Antibody edits against a helix-turn-helix domain

The target was a helix-turn-helix type 11 domain-containing protein from Comamonadaceae.

Target sequence: MTFVRPPEKTPEKTLEKTPEKTPNLIITLLRAAPDATISELAQKLGKSDSAIERAIRKLRAEGKLTRIGPAKGGRWQVMG

Starting antibody Fv, numbered sequentially along each chain: VH: EVQLVESGGGLVQPGGSLRLSCAASGFTLRYHAMHWVRQAPGKGLEWVASISEFFGTTSYADSVKGRFTISADTSKNTAYLQMNSLRAEDTAVYYCARIDFGDRTYWGQGTLVTVSS VL: DIQMTQSPSSLSASVGDRVTITCRASQSDVHFVAWYQQKPGKAPKLLIYSNGKLQSGVPSRFSGSRSGTDFTLTISSLQPEDFATYYCQQVFFIPRTFGQGTKVEIK

Computed backbone of the complex, before any changes:
Amino acid sequence: MTFVRPPEKTPEKTLEKTPEKTPNLIITLLRAAPDATISELAQKLGKSDSAIERAIRKLRAEGKLTRIGPAKGGRWQVMG
Amino acid sequence: EVQLVESGGGLVQPGGSLRLSCAASGFTLRYHAMHWVRQAPGKGLEWVASISEFFGTTSYADSVKGRFTISADTSKNTAYLQMNSLRAEDTAVYYCARIDFGDRTYWGQGTLVTVSS
Amino acid sequence: DIQMTQSPSSLSASVGDRVTITCRASQSDVHFVAWYQQKPGKAPKLLIYSNGKLQSGVPSRFSGSRSGTDFTLTISSLQPEDFATYYCQQVFFIPRTFGQGTKVEIK
């Protein structure tokens, strides 16, 4: 997995691919914003929706992430 | 390793303004939920404002909406609380905190804001 | 907004007592609570995060648990340094709401 730049036009630069592998970065971001959508994560990380879905499916299968609340408008719960 | 250091507190008259700073080290602030929490003398802890800089979202307690603005400068790894139209009831110790769910929380030592004639 | 109803508001206890403090969340989907100890004039000190995980340097007599919407901090054998005010905080949703606090006093 590769680090992705934020999609926002920001003057920062960065060095972004830092130690953060995409699954770890997804976890960090979801701890900060549990209601983030797959589309929002994909846009901000510069990945396709399907790439984020696959990463999330893997995190759920590994027991690191679960979905809680109503099917629409629910939130992510980071396990552990 | 993680440290948060607040500054900018002081004595100010009602109607005045102050800007608090929270210098972060040991982590990249942009990826975390950053908060201001206050405690008035003899009172409990009150959440004031939050910023999730990566997503560009901010949130405020009803008691401060329209008067306070939370922001961050990622190049300085620093969060801010701009406090305008200050009132006596804003007198408190203001803490900066990193609070991501499911993780340890990290706090500064606090900075005192006194609003008094 | 999530309300955290903390009880009791105060209690008197002796060294060696078992002390239990409860926070009830107003919604069943609050999944993470932190617990803090605060002494007069000091910043809050994290004791427990993620409901039951002990912060580094905190004695094992402190524990946390969850049952439904009730989150509990337990001090198994109260020590003289444990007389303080304790707060819960839900840390899953924004706003990150606090309970009202529990003052633990010497009997």
């Amino acid at each position: 997995m590769t680090f992705v730049r934020p999609p926002e036009k920001t003057p920062e630069k960065t060095l972004e691919k830092t130690p953060e592998k995409t699954p770890n970065l997804i976890i960090t971001l979801l701890r900060a914003a549990p209601d983030a959508t797959i589309s929002e994560l994909a846009q901000k990380l510069g990945k396709s929706d399907s790439a984020i879905e696959r990463a999330i499916r893997k995190l759920r299968a590994e027991g690191k992430l679960t979905r809680i609340g109503p099917a629409k408008g629910g939130r992510w719960q980071v396990m552990g | 390793e993680v440290q948060l250091v607040e500054s900018g507190g002081g004595l100010v008259q009602p109607g005045g303004s102050l800007r608090l700073s929270c210098a972060a080290s040991g982590f990249t602030l942009r990826y975390h939920a950053m908060h201001w929490v206050r405690q008035a003398p003899g009172k409990g802890l009150e959440w004031v404002a939050s910023i999730s800089e990566f997503f560009g979202t901010t949130s405020y307690a009803d008691s401060v909406k329209g008067r306070f603005t939370i922001s961050a400068d990622t190049s300085k790894n620093t969060a801010y609380l701009q406090m305008n139209s200050l009132r006596a009831e804003d007198t408190a110790v203001y803490y900066c905190a990193r609070i991501d769910f499911g993780d340890r929380t990290y706090w500064g030592q606090g900075t005192l804001v006194t609003v008094s004639s | 907004d999530i309300q955290m109803t903390q009880s009791p508001s105060s209690l008197s206890a002796s060294v060696g007592d078992r002390v239990t403090i409860t926070c009830r969340a107003s919604q069943s989907d609050v999944h993470f609570v932190a617990w803090y100890q605060q002494k007069p004039g000091k910043a809050p000190k994290l004791l427990i995060y993620s409901n039951g995980k002990l912060q580094s340097g905190v004695p094992s007599r402190f524990s946390g648990s969850r049952s439904g919407t009730d989150f509990t901090l337990t001090i198994s054998s109260l020590q003289p340094e444990d007389f303080a005010t304790y707060y819960c905080q839900q840390v899953f949703f924004i706003p990150r709401t606090f309970g009202q606090g529990t003052k633990v006093e010497i009997k």

All structures and effects described here were computed, and none was measured.

Trial 1 made heavy-chain T57R in CDR-H2, and predicted affinity rose sharply. Threonine had no steady contact, whereas arginine formed salt bridges with target D35 and E40. Its long, positively charged side chain probably suited this acidic patch, where a loop meets a helix. The edited design became the parent sequence.

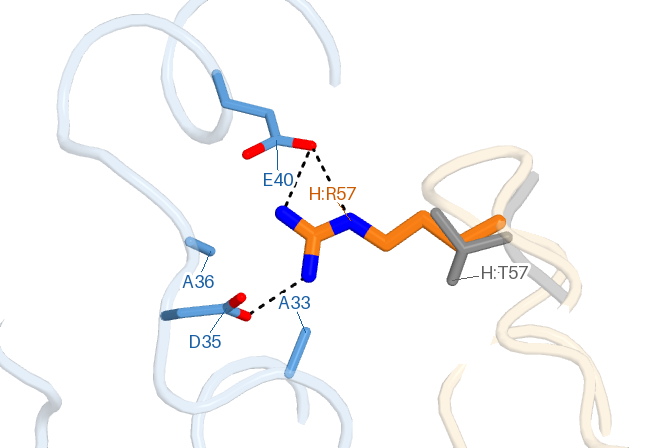
Heavy-chain T57R near target D35 and E40, with the old side chain in gray, the new one in orange and target residues in blue. Here and below, any dashes link polar atoms that lie close in one sampled model; the text follows the consensus of the predictions, so the two can differ.

Trial 2 combined heavy-chain F55W and D103E with light-chain F32Y. Computed binding was essentially unchanged. In CDR-H2, tryptophan kept phenylalanine's packing on target L29, A33, A36, E40 and L41, reached K44 and hydrogen-bonded to the L29 backbone. Heavy-chain E103 lay against target R31 as aspartate had, and light-chain Y32 added a hydrogen bond to target Q77. The extra contacts brought no net benefit, and the edits were dropped.

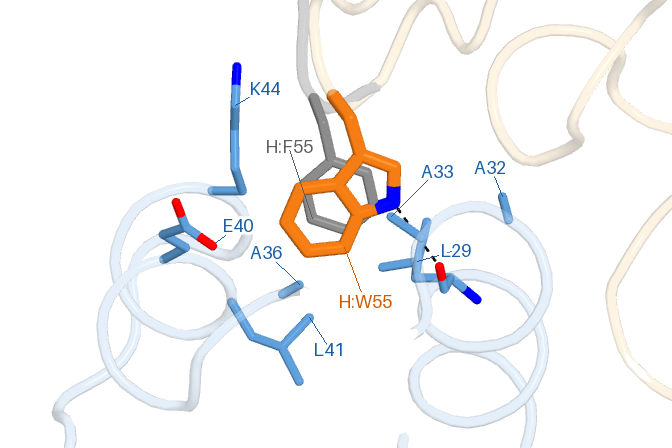
Heavy-chain F55W among target L29, A33, A36, E40, L41 and K44.

Trial 3 paired light-chain F93Y and I94H in CDR-L3, which were predicted to improve binding. Tyrosine packed on target R75 just as phenylalanine had, and neither residue at position 94 made a steady contact. Elsewhere, light-chain K53 gained a hydrogen bond to the target G80 backbone, while light-chain H31 left target I68. These contacts did not clearly explain the gain. Both edits entered the parent sequence.

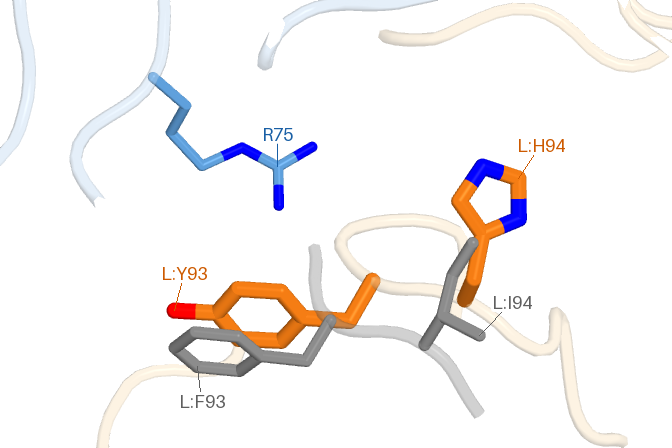
Light-chain F93Y and I94H with target R75.

In trial 4, heavy-chain D100Y and F101L in CDR-H3 sent computed binding steeply down. Tyrosine still touched target R31 and A32, but leucine retained only the packing on P34, losing phenylalanine's packing and backbone hydrogen bond with R31. The antibody also shifted on the target. Loosening the hold on R31, or removing a negative charge beside it, may have been responsible. Neither edit was kept.

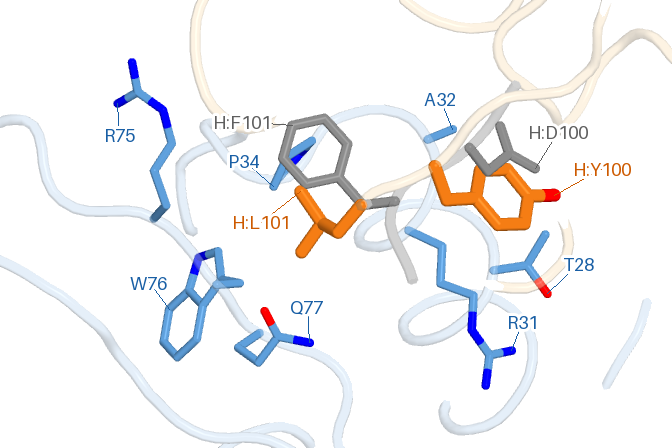
Heavy-chain D100Y and F101L near target R31, A32 and P34.

Trial 5 tested heavy-chain F54L in CDR-H2, and predicted affinity fell heavily. Phenylalanine had packed on target L29, K44 and L45, bridging two helices. The variant could not be placed reliably on the target, so its contacts were unknown, though a smaller side chain might have covered that surface less well. The parent sequence kept F54.

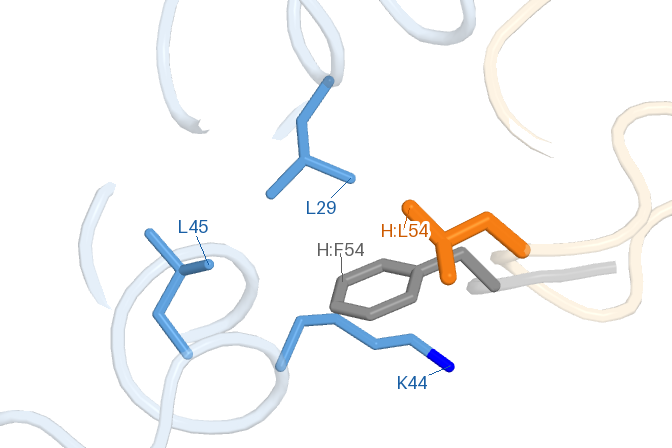
Heavy-chain F54L with target L29, K44 and L45.

With heavy-chain F101Q in trial 6, computed binding went up. Glutamine preserved the backbone hydrogen bond to target R31 and the packing on R31 and P34. It also touched target V78 and hydrogen-bonded to the backbone of L30, W76 and V78. An amide can both donate and accept hydrogen bonds, so it probably satisfied backbone groups that a phenyl ring could not. Q101 joined the parent sequence.

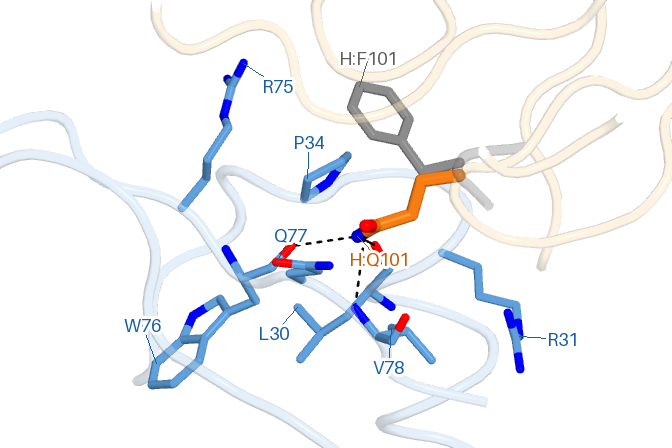
Heavy-chain F101Q among target L30, R31, P34, W76 and V78.

Trial 7 introduced heavy-chain T28D, R30L and F55L, together predicted to impair binding. The two CDR-H1 positions, 28 and 30, had no steady contact before or after. Leucine at 55 held on to target E40 and K44 but lost L29, A33, A36 and L41. That was the most visible change, but this trial could not assign blame to it. All three edits were discarded.

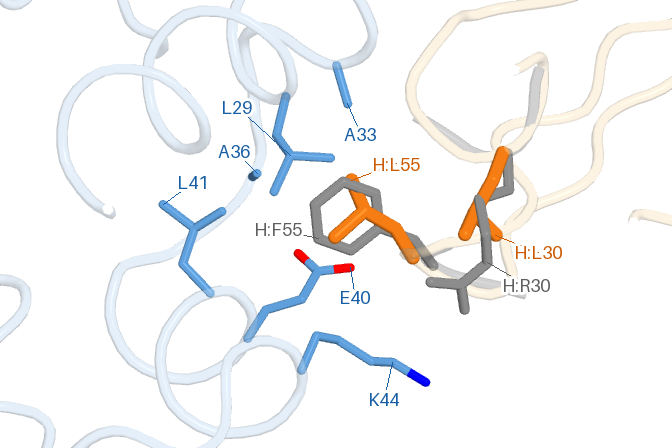
Heavy-chain F55L and R30L with target L29, A33, A36, E40, L41 and K44.

Trial 8 made heavy-chain Q101W, and predicted affinity fell. Tryptophan retained a backbone hydrogen bond with target R31 and packed on P34, but the bonds to L30, W76 and V78 disappeared and the antibody moved. The bulky ring apparently could not replace the amide in this polar site, and Q101 stayed.

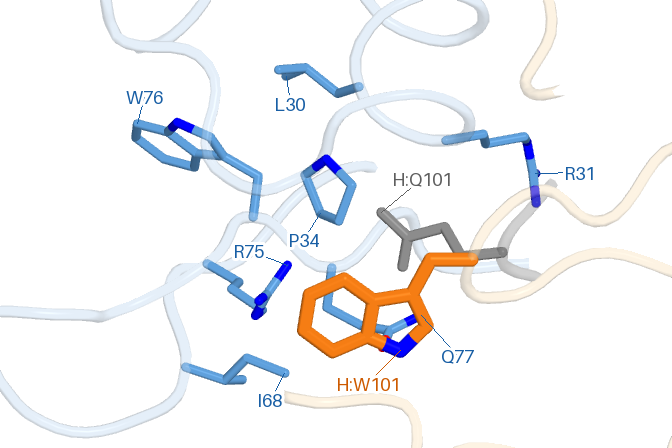
Heavy-chain Q101W near target L30, R31, P34 and W76.

Trial 9 applied heavy-chain F54L to the parent sequence that now carried Q101. Computed binding went down. Leucine packed on target L29 and K44, with a backbone hydrogen bond to K44, but did not reach L45. Heavy-chain Q101 also lost its bond to target L30. The shorter reach offered a plausible explanation, and the edit was rejected.

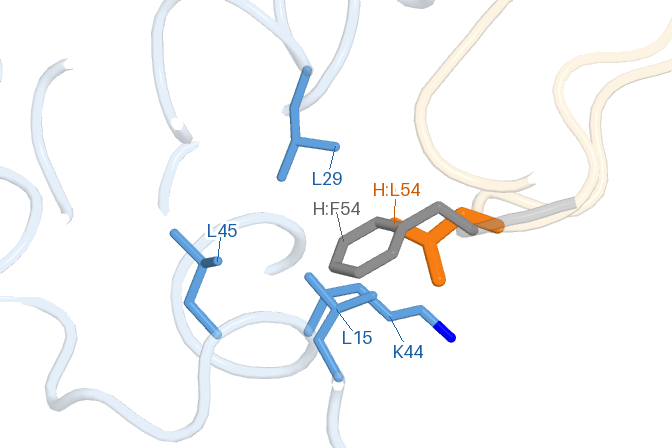
Heavy-chain F54L beside target L29, K44 and L45.

Trial 10 combined heavy-chain Y31F, F54L and F55L and was predicted to impair binding severely. In CDR-H1, tyrosine had packed on target L25 and L29, whereas phenylalanine only grazed T18, T28, L29 and A32. Heavy-chain L54 again missed target L45, and heavy-chain L55 made only faint contacts. All three original rings had met target L29, so weakening them together probably loosened the main hydrophobic patch. None of the edits was retained.

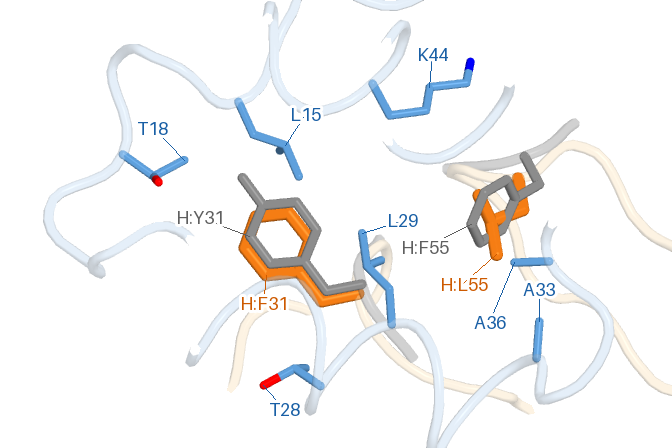
Heavy-chain Y31F and F55L near target T18, T28, L29, A33, A36 and K44.

Trial 11 tested heavy-chain F55L alone, and predicted affinity held about steady. Leucine packed only on target K44, giving up L29, A33, A36, E40 and L41. The contacts did not explain this tolerance, which showed that F55L alone was insufficient to account for the loss in trial 7. The parent sequence kept F55.

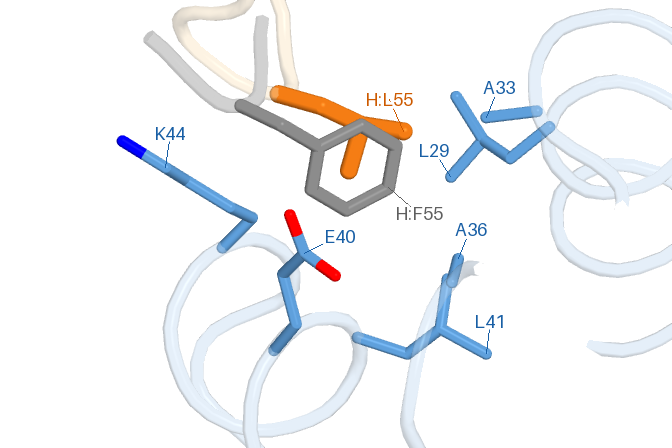
Heavy-chain F55L with target L29, A33, A36, E40, L41 and K44.

In trial 12, heavy-chain T28D left computed binding about level. Threonine had no steady partner, and aspartate merely brushed target T18. With this edit also neutral alone, the loss in trial 7 seemed to involve heavy-chain R30L or the combination. The parent sequence was left as it was.

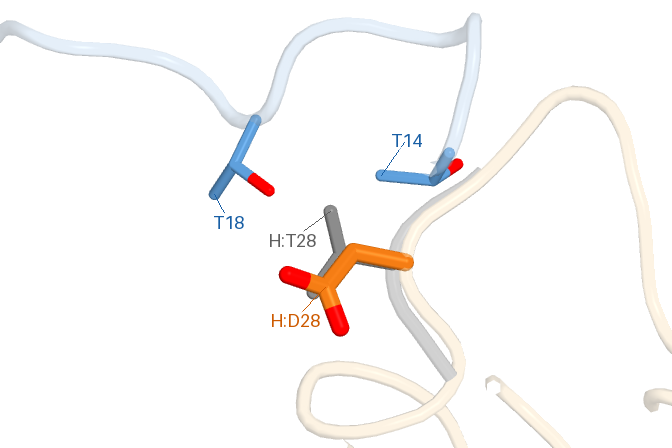
Heavy-chain T28D near target T14 and T18, with the old binder laid onto the new pose.

Trial 13 made heavy-chain R57K, D100F and G102A, and predicted affinity fell sharply. Lysine preserved the salt bridges to target D35 and E40, and phenylalanine still packed on R31 and A32. Alanine lost glycine's backbone hydrogen bond to target R31, and heavy-chain Q101 lost one to R31 as well. Glycine permits backbone shapes that alanine disfavors, so CDR-H3 may have been distorted, although the lost charge at 100 or the lysine could also have mattered. The edits were dropped.

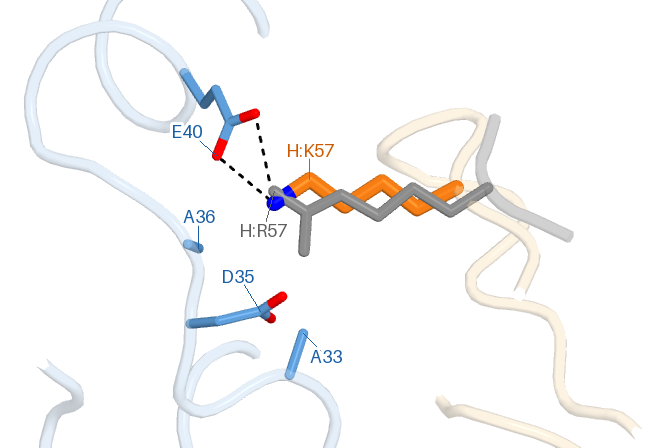
Heavy-chain R57K near target D35 and E40.

Trial 14, heavy-chain F55H, was predicted to impair binding greatly. No dependable model of the complex emerged to compare with phenylalanine's packing around target L29, A36 and L41. Since leucine had been tolerated, as had tryptophan alongside other edits, histidine's polarity was a likelier cause than its size. F55 remained.

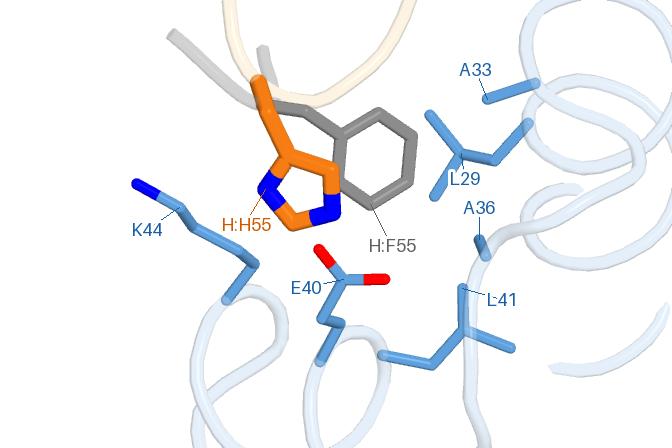
Heavy-chain F55H laid onto the earlier design's pose, among target L29, A33, A36, E40, L41 and K44.

Trial 15 brought together heavy-chain T28D, H32Y and S52L, and computed binding went up. In CDR-H1, tyrosine packed on target T28, which histidine had only skimmed. In CDR-H2, leucine reached target A32 and A33, where serine had no steady contact. Heavy-chain D28 had no steady partner. The two larger side chains probably filled space over these small target residues, though neither was tested alone. All three edits entered the parent sequence.

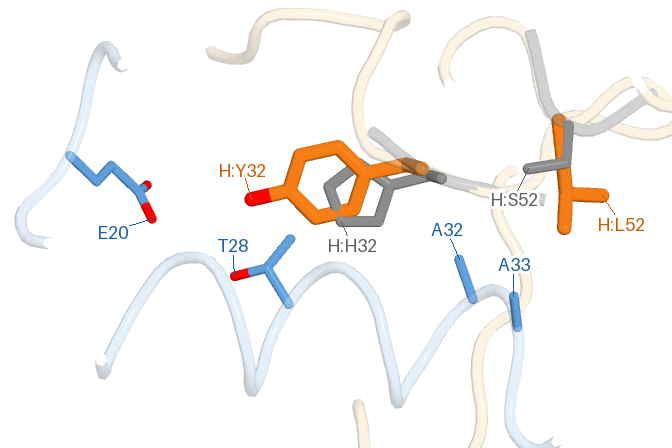
Heavy-chain H32Y and S52L with target T28, A32 and A33.

Trial 16 made heavy-chain F54L in this new parent sequence, and predicted affinity fell. Leucine again met target L29 and K44 but missed L45. The antibody shifted, and heavy-chain F55 lost target L41. The added packing nearby evidently did not make the ring dispensable, and F54 was kept.

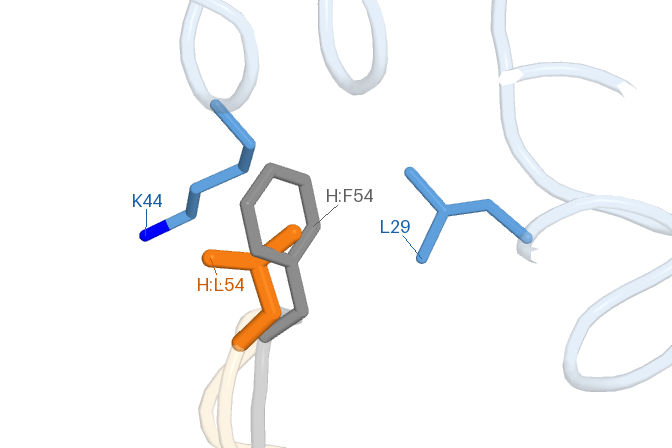
Heavy-chain F54L near target L29 and K44, with the old binder laid onto the new pose.

Trial 17 combined heavy-chain Y32G and F54Y with light-chain R96S. Computed binding went far down, and the variant's placement was too uncertain to read contacts from. Glycine removed the ring that had packed on target T28, serine replaced a CDR-L3 arginine that had hydrogen-bonded to the target A32 backbone, and tyrosine added a hydroxyl to the ring that had faced target L29 and L45. Any of these could have contributed, and none was carried forward.

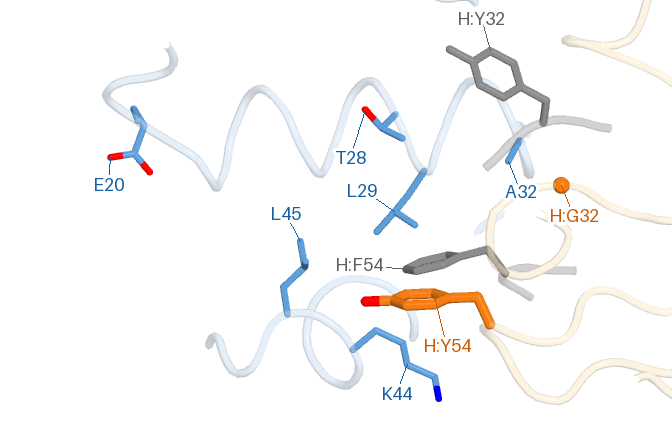
Heavy-chain F54Y and Y32G with target T28, L29, A32, K44 and L45.

In trial 18, heavy-chain Y31F and Q101F with light-chain R96V were predicted to impair binding. Heavy-chain F31 kept the packing on target L25 and L29. Heavy-chain F101 lost glutamine's bonds to target L30, W76 and V78, valine lost arginine's bond to the A32 backbone, and the antibody shifted. The missing hydrogen bonds were a likely cause, consistent with trial 6. The parent sequence stood.

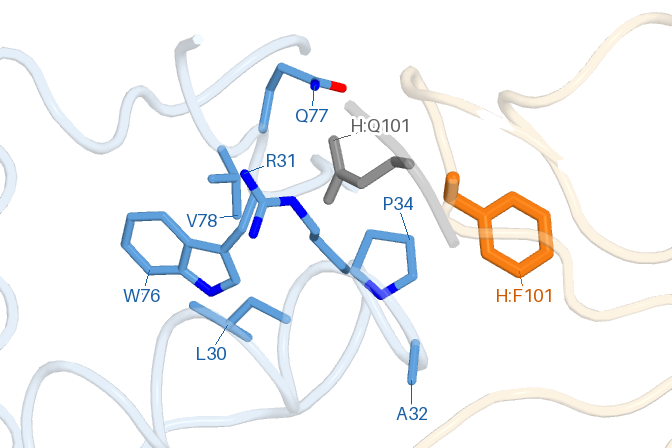
Heavy-chain Q101F among target L30, R31, P34, W76 and V78.

The best design overall carried heavy-chain T28D, H32Y, S52L, T57R and F101Q with light-chain F93Y and I94H. Its interface was confidently modelled, and its predicted affinity was far above that of the start.

Final sequence: VH: EVQLVESGGGLVQPGGSLRLSCAASGFDLRYYAMHWVRQAPGKGLEWVASILEFFGRTSYADSVKGRFTISADTSKNTAYLQMNSLRAEDTAVYYCARIDQGDRTYWGQGTLVTVSS VL: DIQMTQSPSSLSASVGDRVTITCRASQSDVHFVAWYQQKPGKAPKLLIYSNGKLQSGVPSRFSGSRSGTDFTLTISSLQPEDFATYYCQQVFYHPRTFGQGTKVEIK

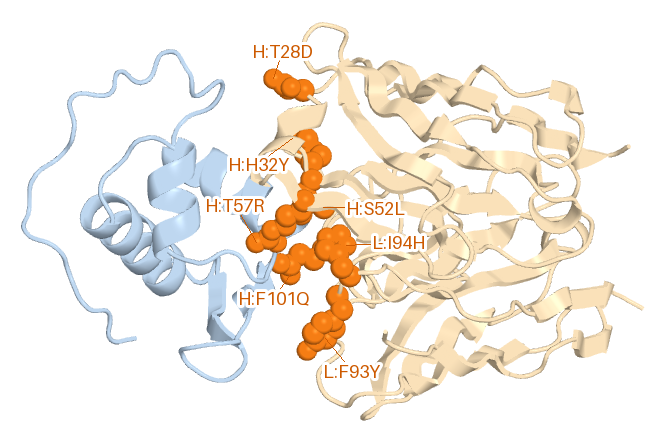
The whole final complex, with the target in pale blue, the binder in pale orange and side chains that differ from the start as orange spheres.

The predictions favored arginine at heavy-chain 57, facing target D35 and E40, and glutamine at heavy-chain 101, bonding to the backbone of target L30, W76 and V78. They also favored hydrophobic cover over target L25, L29, L41 and L45 from heavy-chain Y31, F54 and F55. Position 54 preferred phenylalanine to leucine in every background tested, while 55 accepted leucine but not histidine. Heavy-chain Y32 and L52 over target T28, A32 and A33 were supported only as part of a group, as were light-chain Y93 and H94. Light-chain F92 and Y93 packed on the target strand at R75.

The predictions argued against large hydrophobic residues at heavy-chain 101 and against weakening several rings around target L29 at once. Heavy-chain D100 and G102 and light-chain R96, all beside target R31 or A32, looked best left alone, although they were changed only in combinations.